# Side-chain changes in a minibinder against aminodeoxychorismate/anthranilate synthase component II

The target is bacterial aminodeoxychorismate/anthranilate synthase component II.

Target sequence: MSSAKPRVVMADNRDSFTYNIVQLLAELGADITVLRSDRASADDVAAVEADLICISPGPGAPVSAGCSLDVIRELAGHTPIFGVCLGLQCIGEVFGGAIVRAPVPMHGKVSHINHEGAGCLAGLPDDFRAVRYHSLVIDYPNVPDELEVTATTDDSTLIMAARHRTLAIEGVQFHPLSIMSQHGAQLFRNVLENAAAVIKEPAT

Starting binder sequence: MSETEKRFANFKRIFGDLIARVRSLYLYYAKNGTTPEEKAKVERLKRRLENLLANFERFSAENEAQLAAEAAQ

Predicted starting complex, target first:
Amino acid sequence: MSSAKPRVVMADNRDSFTYNIVQLLAELGADITVLRSDRASADDVAAVEADLICISPGPGAPVSAGCSLDVIRELAGHTPIFGVCLGLQCIGEVFGGAIVRAPVPMHGKVSHINHEGAGCLAGLPDDFRAVRYHSLVIDYPNVPDELEVTATTDDSTLIMAARHRTLAIEGVQFHPLSIMSQHGAQLFRNVLENAAAVIKEPAT
Amino acid sequence: MSETEKRFANFKRIFGDLIARVRSLYLYYAKNGTTPEEKAKVERLKRRLENLLANFERFSAENEAQLAAEAAQ
Repeated sequence: MSSAKPRVVMADNRDSFTYNIVQLLAELGADITVLRSDRASADDVAAVEADLICISPGPGAPVSAGCSLDVIRELAGHTPIFGVCLGLQCIGEVFGGAIVRAPVPMHGKVSHINHEGAGCLAGLPDDFRAVRYHSLVIDYPNVPDELEVTATTDDSTLIMAARHRTLAIEGVQFHPLSIMSQHGAQLFRNVLENAAAVIKEPAT
Repeated sequence: MSETEKRFANFKRIFGDLIARVRSLYLYYAKNGTTPEEKAKVERLKRRLENLLANFERFSAENEAQLAAEAAQ
């Protein structure tokens, strides 16, 4: 059986957790190219010809996320895209949503995530713990038409995951690989597997 | 339609889609679930549906208050 290593390009928004994501993806068998989002263009990302584009966490807001917005604008529908924290916010921004201040900024606190097993959440327990590090969020009034909500906090007040309804584009607001977060390895295994499935059966 | 009215309509659509999805899963497992894990899932889906409905009511009231405040200007 051919099992060529999945190629991943990480658009790095200079976050301390980016390395943890890269290391896990490598342990899962991926070949990863890391490009600094403030030094690379969307054309540089496209030139990697990856099977998956990841957009990392990072400080600030989507407007300050380097090439991240252009990557999504130019490569959505061509290559699967997965965003973490800031990366999900960039996805929301590109599709016409707005990013607002969270009612309570989260500074490394654990939340319960509730979901119904869509996308990268397939096979995970329907309630699990994850760490959040964000002062910004996509709230319900600002979800673009193209996205569907795939996870929330257990009290359902905050969106924790969303995906594009038709394109292979998904993201999570929480930090799946923080020490206190559960199931991060399986989440990223799902991300890689879902990307591989798209490449073998492209959307039309 | 004002920007606030558009945002309120979007909230209702998004939250309504979420409620419909959870209700659909709840009904499916309530009818077809046989294992202890599936039966426990029914109870968690019920609680999630109840939380979603309660939050829908709360957020709707907040949005209506915003619309009323804007209309009073």

All structures and all shifts in binding described here are computational predictions, and none has been confirmed by measurement.

## Contacts with the target loops around Pro141 and Asp154

Following N10D, the complex is predicted to be far less stable than with the starting design, which remains the current lead. Asn10, in binder helix 1, rests against target Pro141 and hydrogen-bonds to the backbone of Pro141 and Val143. The mutant cannot be placed reliably on the target. Aspartate has a similar shape but lacks the amide hydrogen-bond donor, so it probably suits this stretch of backbone poorly.

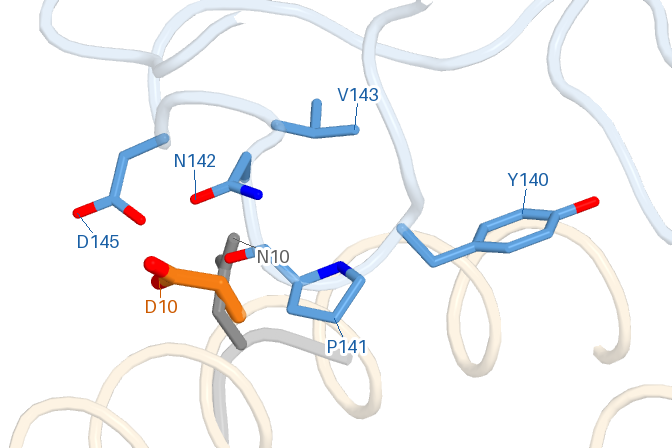
N10D overlaid on the lead's pose near target Pro141, Asn142 and Val143, with the old side chain in gray, the new one in orange and target residues in blue. Only one of the repeated predictions is pictured each time, with dashes for its possible hydrogen bonds; a bond that most other predictions lack is treated as absent in the text.

Once R48T is made, the binder is expected to grip the target far more loosely than the current lead does. From helix 2, Arg48 lies against target Asn114, forms a salt bridge with Glu116 and hydrogen-bonds to Thr152. No dependable binding mode emerges for the mutant, whose short, neutral threonine presumably cannot span these partners.

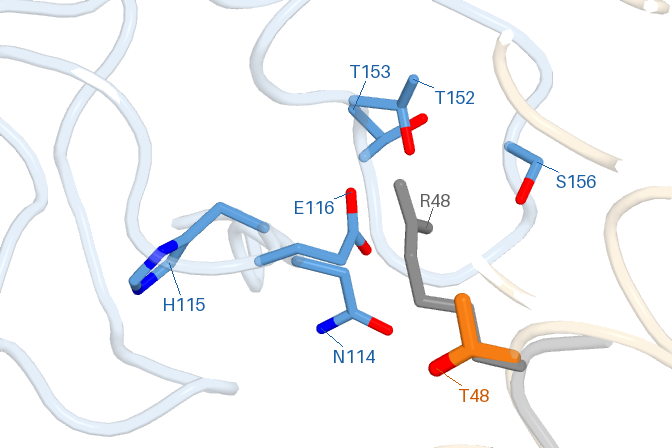
R48T overlaid on the lead's pose, with target Asn114, Glu116 and Thr152.

The predicted result of F15A together with N51G is improved binding. In helix 1, Ala15 still contacts target Tyr140, as Phe15 did. In helix 2, Gly51 gives up the hydrogen bond from Asn51 to the target Asp154 backbone and only grazes Asp155 and Ser156. Elsewhere, binder Arg7 trades a hydrogen bond to target Asn142 for a salt bridge with Asp139, binder Arg48 gains a bond to the target Asn114 backbone, and binder Asn55 shifts its backbone partner from target Asp155 to Ser156. This comparison cannot separate the changes, and both are carried forward in the new lead.

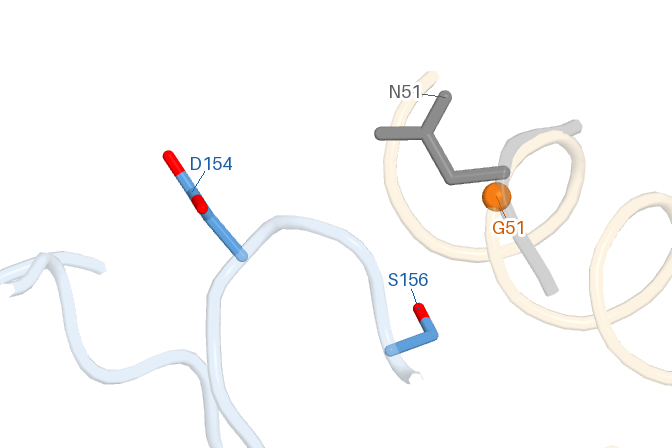
The N51G change beside target Asp154 and Ser156.

If N10K with R13Y is tested, it is predicted to come out far behind the current lead. The changes replace helix 1 residues that engage the target: Asn10 bonds to the backbone of target Pro141 and Val143, and Arg13 forms a salt bridge with target Asp145. Lysine may be too long for the asparagine's site, but the mutant's placement is uncertain and neither change is isolated.

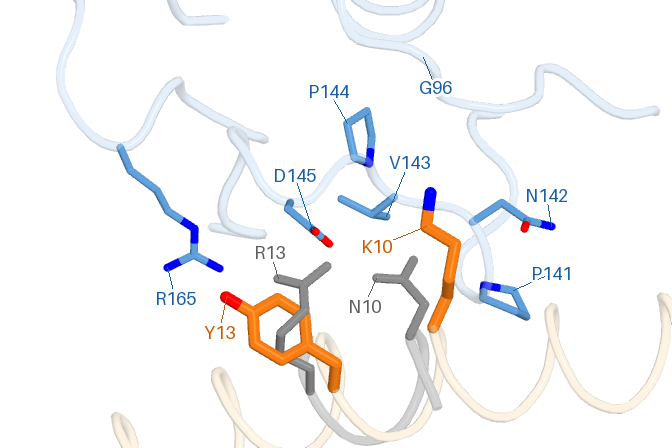
N10K and R13Y, with target Pro141, Val143, Asp145 and Arg165.

## Helix 1 and the target surface from Asp139 to Arg165

Following I14S, the modelled complex is less stable than that of the current lead. Binder Ile14 sits against target Tyr140 and Val143, whereas serine makes only glancing contact with them and with Leu147, Val149 and Arg165. Binder Arg7 also returns from target Asp139 to Asn142. A small polar side chain probably leaves this largely hydrophobic patch poorly covered.

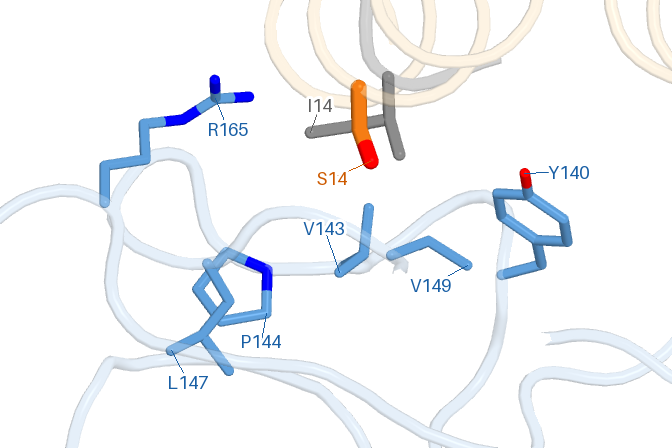
I14S among target Tyr140, Val143, Leu147 and Val149.

With R7K in place, the binder is predicted to hold the target far more loosely than the current lead does. Lysine retains both the salt bridge to target Asp139 and the packing against Pro141, and the only contact lost is between binder Ala15 and target Tyr140. The contacts do not explain so large a drop.

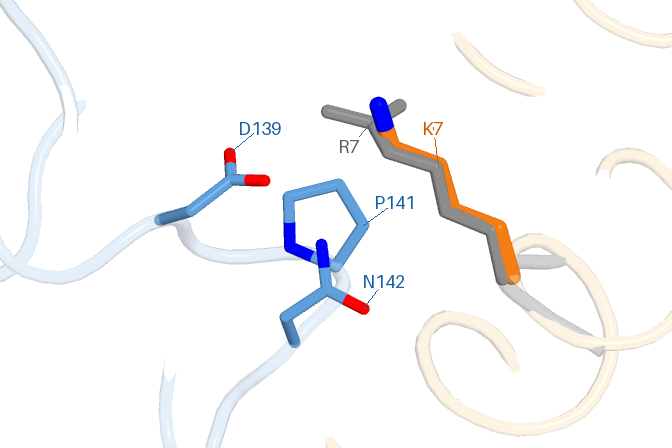
R7K beside target Asp139, Pro141 and Asn142.

For A15F combined with R21P, the computed outcome is much poorer binding. In the current lead, Ala15 touches target Tyr140, while Arg21 pairs with target Glu148 and hydrogen-bonds to the Val149 backbone. The mutant has no well-defined position on the target. Proline can make neither arginine interaction and tends to break helices, making it a plausible cause, although the restored phenylalanine may contribute.

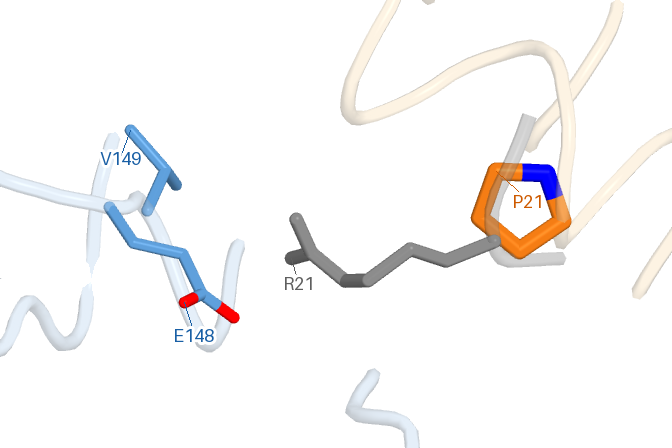
The R21P change opposite target Glu148 and Val149.

If D17N is tested, it is expected to fall far behind the current lead. Binder Asp17 forms a salt bridge with target Arg165, and the asparagine mutant yields no trustworthy model of the complex. Because the side chains are nearly the same size, loss of the negative charge is the likeliest reason.

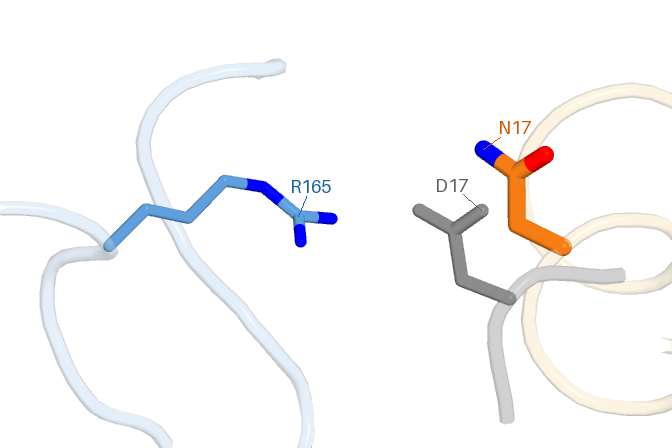
D17N beside target Arg165.

Following R21F, the complex is predicted to be far less stable. Phenylalanine cannot reproduce the arginine's salt bridge with target Glu148 or its hydrogen bond to the Val149 backbone, and the mutant's binding geometry is unresolved. Since phenylalanine is compatible with a helix, this suggests that binder position 21 needs arginine's polar chemistry as well as an intact backbone.

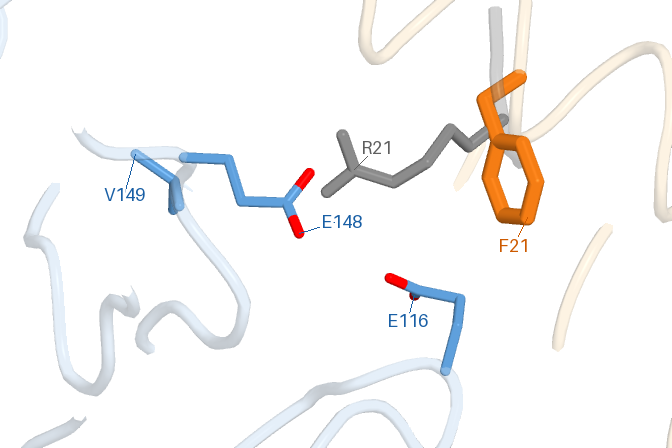
R21F overlaid on the lead's pose, with target Glu116, Glu148 and Val149.

## Helix 2 and the target's acidic loops

Once V22L and R44K are made, the modelled grip on the target is far looser than that of the current lead. Val22 in helix 1 lies against target Glu116, and Arg44 in helix 2 rests on target Asp126 and forms a salt bridge with it. The mutant cannot be positioned with confidence. Leucine may crowd its site, or lysine may pair less well despite keeping the charge, but the effects cannot be separated.

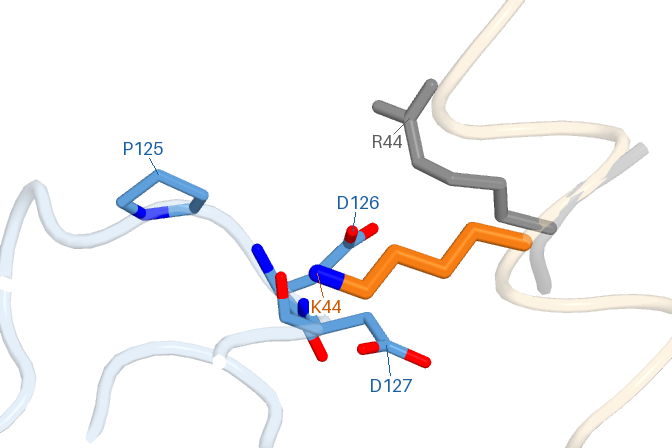
The R44K change overlaid on the lead's pose, with target Pro125, Asp126 and Asp127.

The prediction for R44N is much poorer binding. Asparagine scarcely reaches target Asp126, so the arginine's salt bridge and packing disappear, and binder Ala15 also loses contact with target Tyr140. This acidic loop appears to call for a long, positively charged partner.

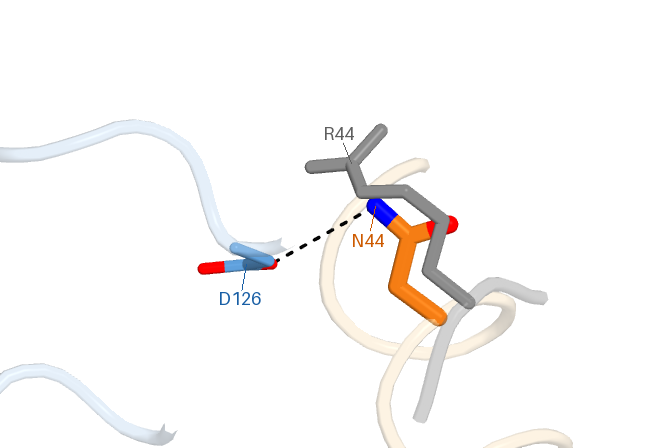
R44N beside target Asp126.

If G51N is tested, it is predicted to come out ahead of the current lead. Binder Gly51 only brushes target Asp155 and Ser156, while asparagine restores the hydrogen bond to the Asp154 backbone. Replacing a flexible glycine may also steady helix 2. This mutant becomes the lead and differs from the start only by F15A, which implies that the alanine was responsible for the earlier joint gain.

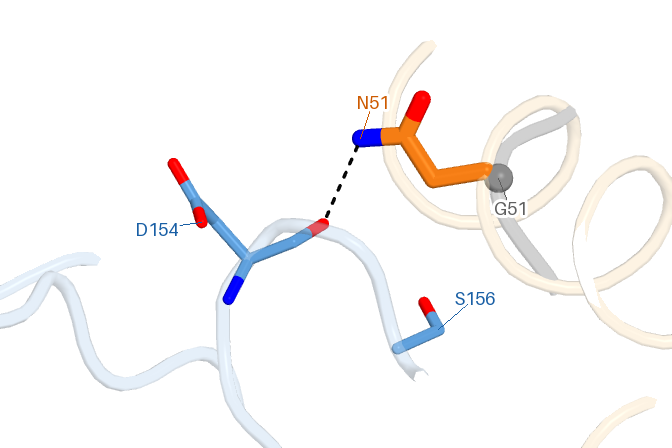
G51N beside target Asp154 and Ser156.

## The patch around target Val143 and its rim

Following I14S together with N55P, the computed complex is far less stable. Binder Ser14 loses the isoleucine's close packing against target Tyr140 and Val143. In helix 2, Pro55 still lies against target Ser156 and Thr157 but lacks the asparagine's hydrogen bond to the Ser156 backbone. Binder Asn10 also loses its bonds to the target backbone. The drop is larger than for I14S alone in the previous lead, suggesting an added cost from proline, perhaps through helix distortion.

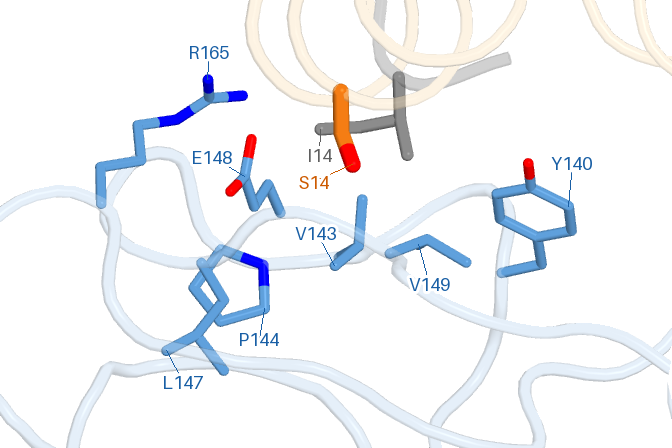
The I14S change among target Tyr140, Val143, Leu147, Val149 and Arg165.

Once D17E is made, the binder is expected to grip the target more tightly than the current lead does. Glutamate keeps the salt bridge with target Arg165 on a longer side chain. Binder Arg13 gains a hydrogen bond to the target Val143 backbone, and binder Arg21 gains packing and a salt bridge with target Glu116, although binder Arg48 loses its bond to the target Asn114 backbone. The extra reach may let helix 1 settle more favorably while preserving the charge that D17N removes. D17E is carried forward.

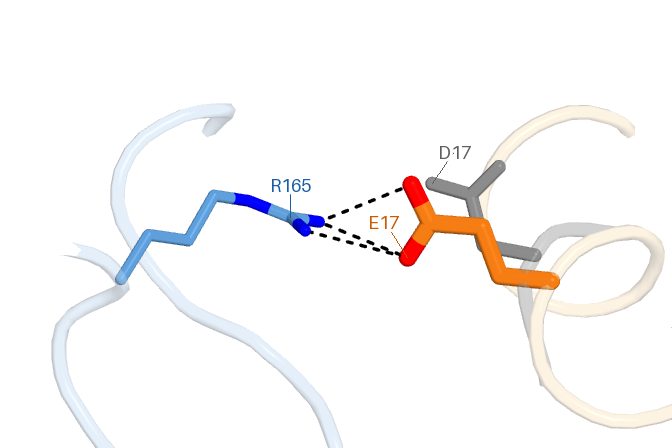
D17E beside target Arg165.

For I14N with N63F, the predicted result is poorer binding. Binder Asn14 hydrogen-bonds to target Arg165 and the Leu147 backbone and still touches Val143, but it gives up the isoleucine's packing on Tyr140 and Val149. In helix 2, Phe63 reaches target Pro141, whereas Asn63 has no persistent contact. Binder Arg7 meanwhile loses both Pro141 and Asp139 on the target. The new contacts apparently fail to repay those lost, though neither change can be blamed alone.

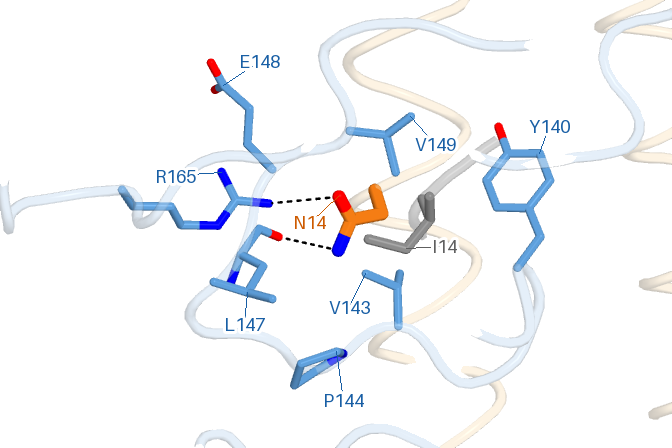
The I14N change among target Tyr140, Val143, Leu147, Val149 and Arg165.

If N55T is tested, it is expected to finish about level with the current lead. Threonine keeps the packing against target Ser156 and Thr157 and moves the backbone hydrogen bond from Ser156 to Asp155. Binder Phe56 and Phe59 gain contact with target Tyr140, while binder Ile14 loses target Val149. Either small polar residue seems adequate here, and the lead retains Asn55.

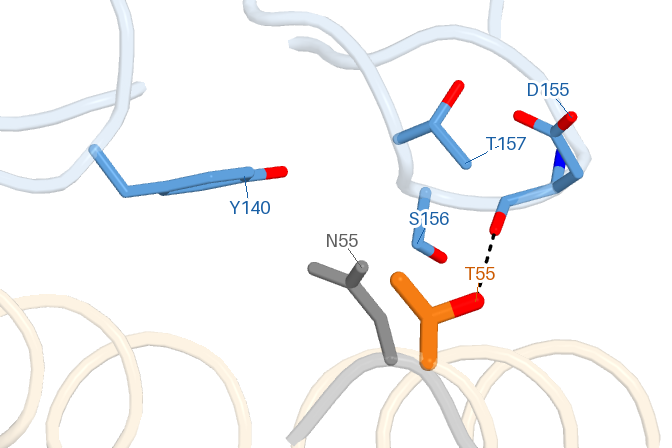
N55T with target Tyr140, Asp155, Ser156 and Thr157.

Following F59Y, the modelled complex is about as stable as that of the current lead. Either ring at this helix 2 position rests on target Pro141, and the added hydroxyl finds no new partner, consistent with the ring being the part that matters. The change is not kept.

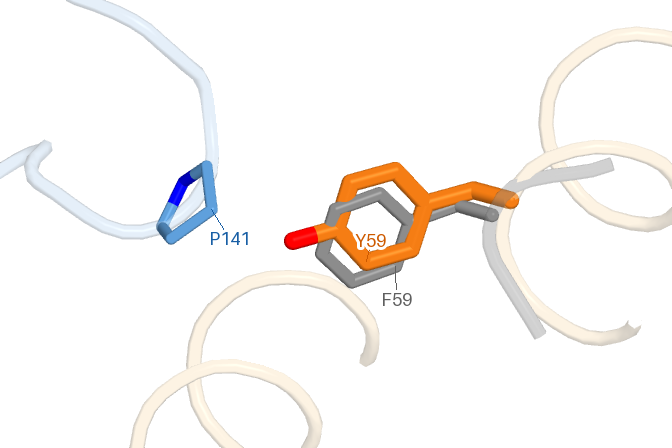
F59Y beside target Pro141.

With R13N in place, the binder is predicted to hold the target about as tightly as the current lead does. Asparagine makes no lasting contact, giving up the arginine's salt bridge with target Asp145 and its bond to the Val143 backbone. It also removes a positive charge close to target Arg165, and relief of that repulsion may offset the losses. This tolerance hints that N10K was the costlier part of the N10K and R13Y pair, although tyrosine is untested alone. The lead keeps Arg13.

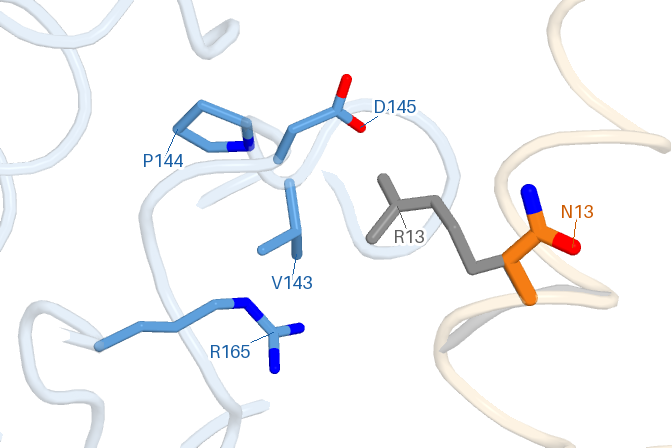
R13N with target Val143, Pro144, Asp145 and Arg165.

## The interface as a whole

The best design overall carries F15A and D17E and is predicted to bind far better than the start.

Final binder sequence: MSETEKRFANFKRIAGELIARVRSLYLYYAKNGTTPEEKAKVERLKRRLENLLANFERFSAENEAQLAAEAAQ

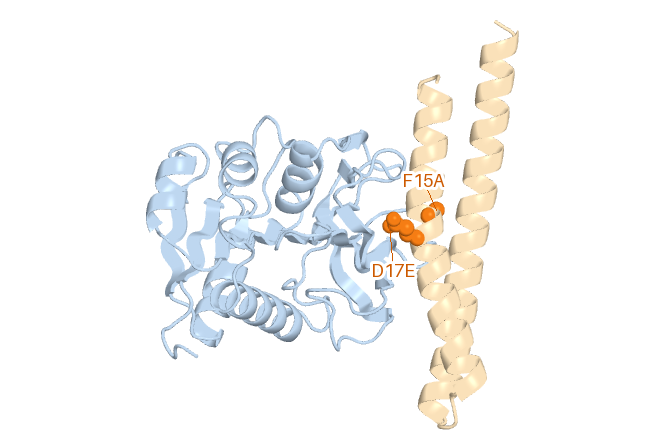
The final complex, with the target in pale blue, the binder in pale orange and the side chains changed by F15A and D17E as orange spheres.

The predictions favor a binder that covers a small hydrophobic patch and matches the charges around it. On helix 1, Ile14 covers target Tyr140, Val143 and Val149, and alanine is preferred to phenylalanine at neighboring position 15. Binder position 17 needs an acid facing target Arg165, with glutamate ahead of aspartate. Arginine is favored at binder positions 7, 21, 44 and 48. In the final model, Arg7 pairs with target Asp139, Arg21 and Arg48 with target Glu116, and Arg44 with target Asp126.

Small, neutral polar side chains are favored along the target's loop backbones: asparagine at binder position 51, and asparagine or threonine at 55. Asparagine is also preferred at position 10, although the final model shows only its packing on target Pro141. Binder position 13 accepts asparagine, and position 59 accepts tyrosine.

The predictions argue against small polar residues at binder position 14, a charge at 10, loss of the charge at 17 and replacement of the favored arginines, even by lysine at position 7. Glycine at 51 is also disfavored, and proline within either helix is probably best avoided, although it appears only alongside other changes.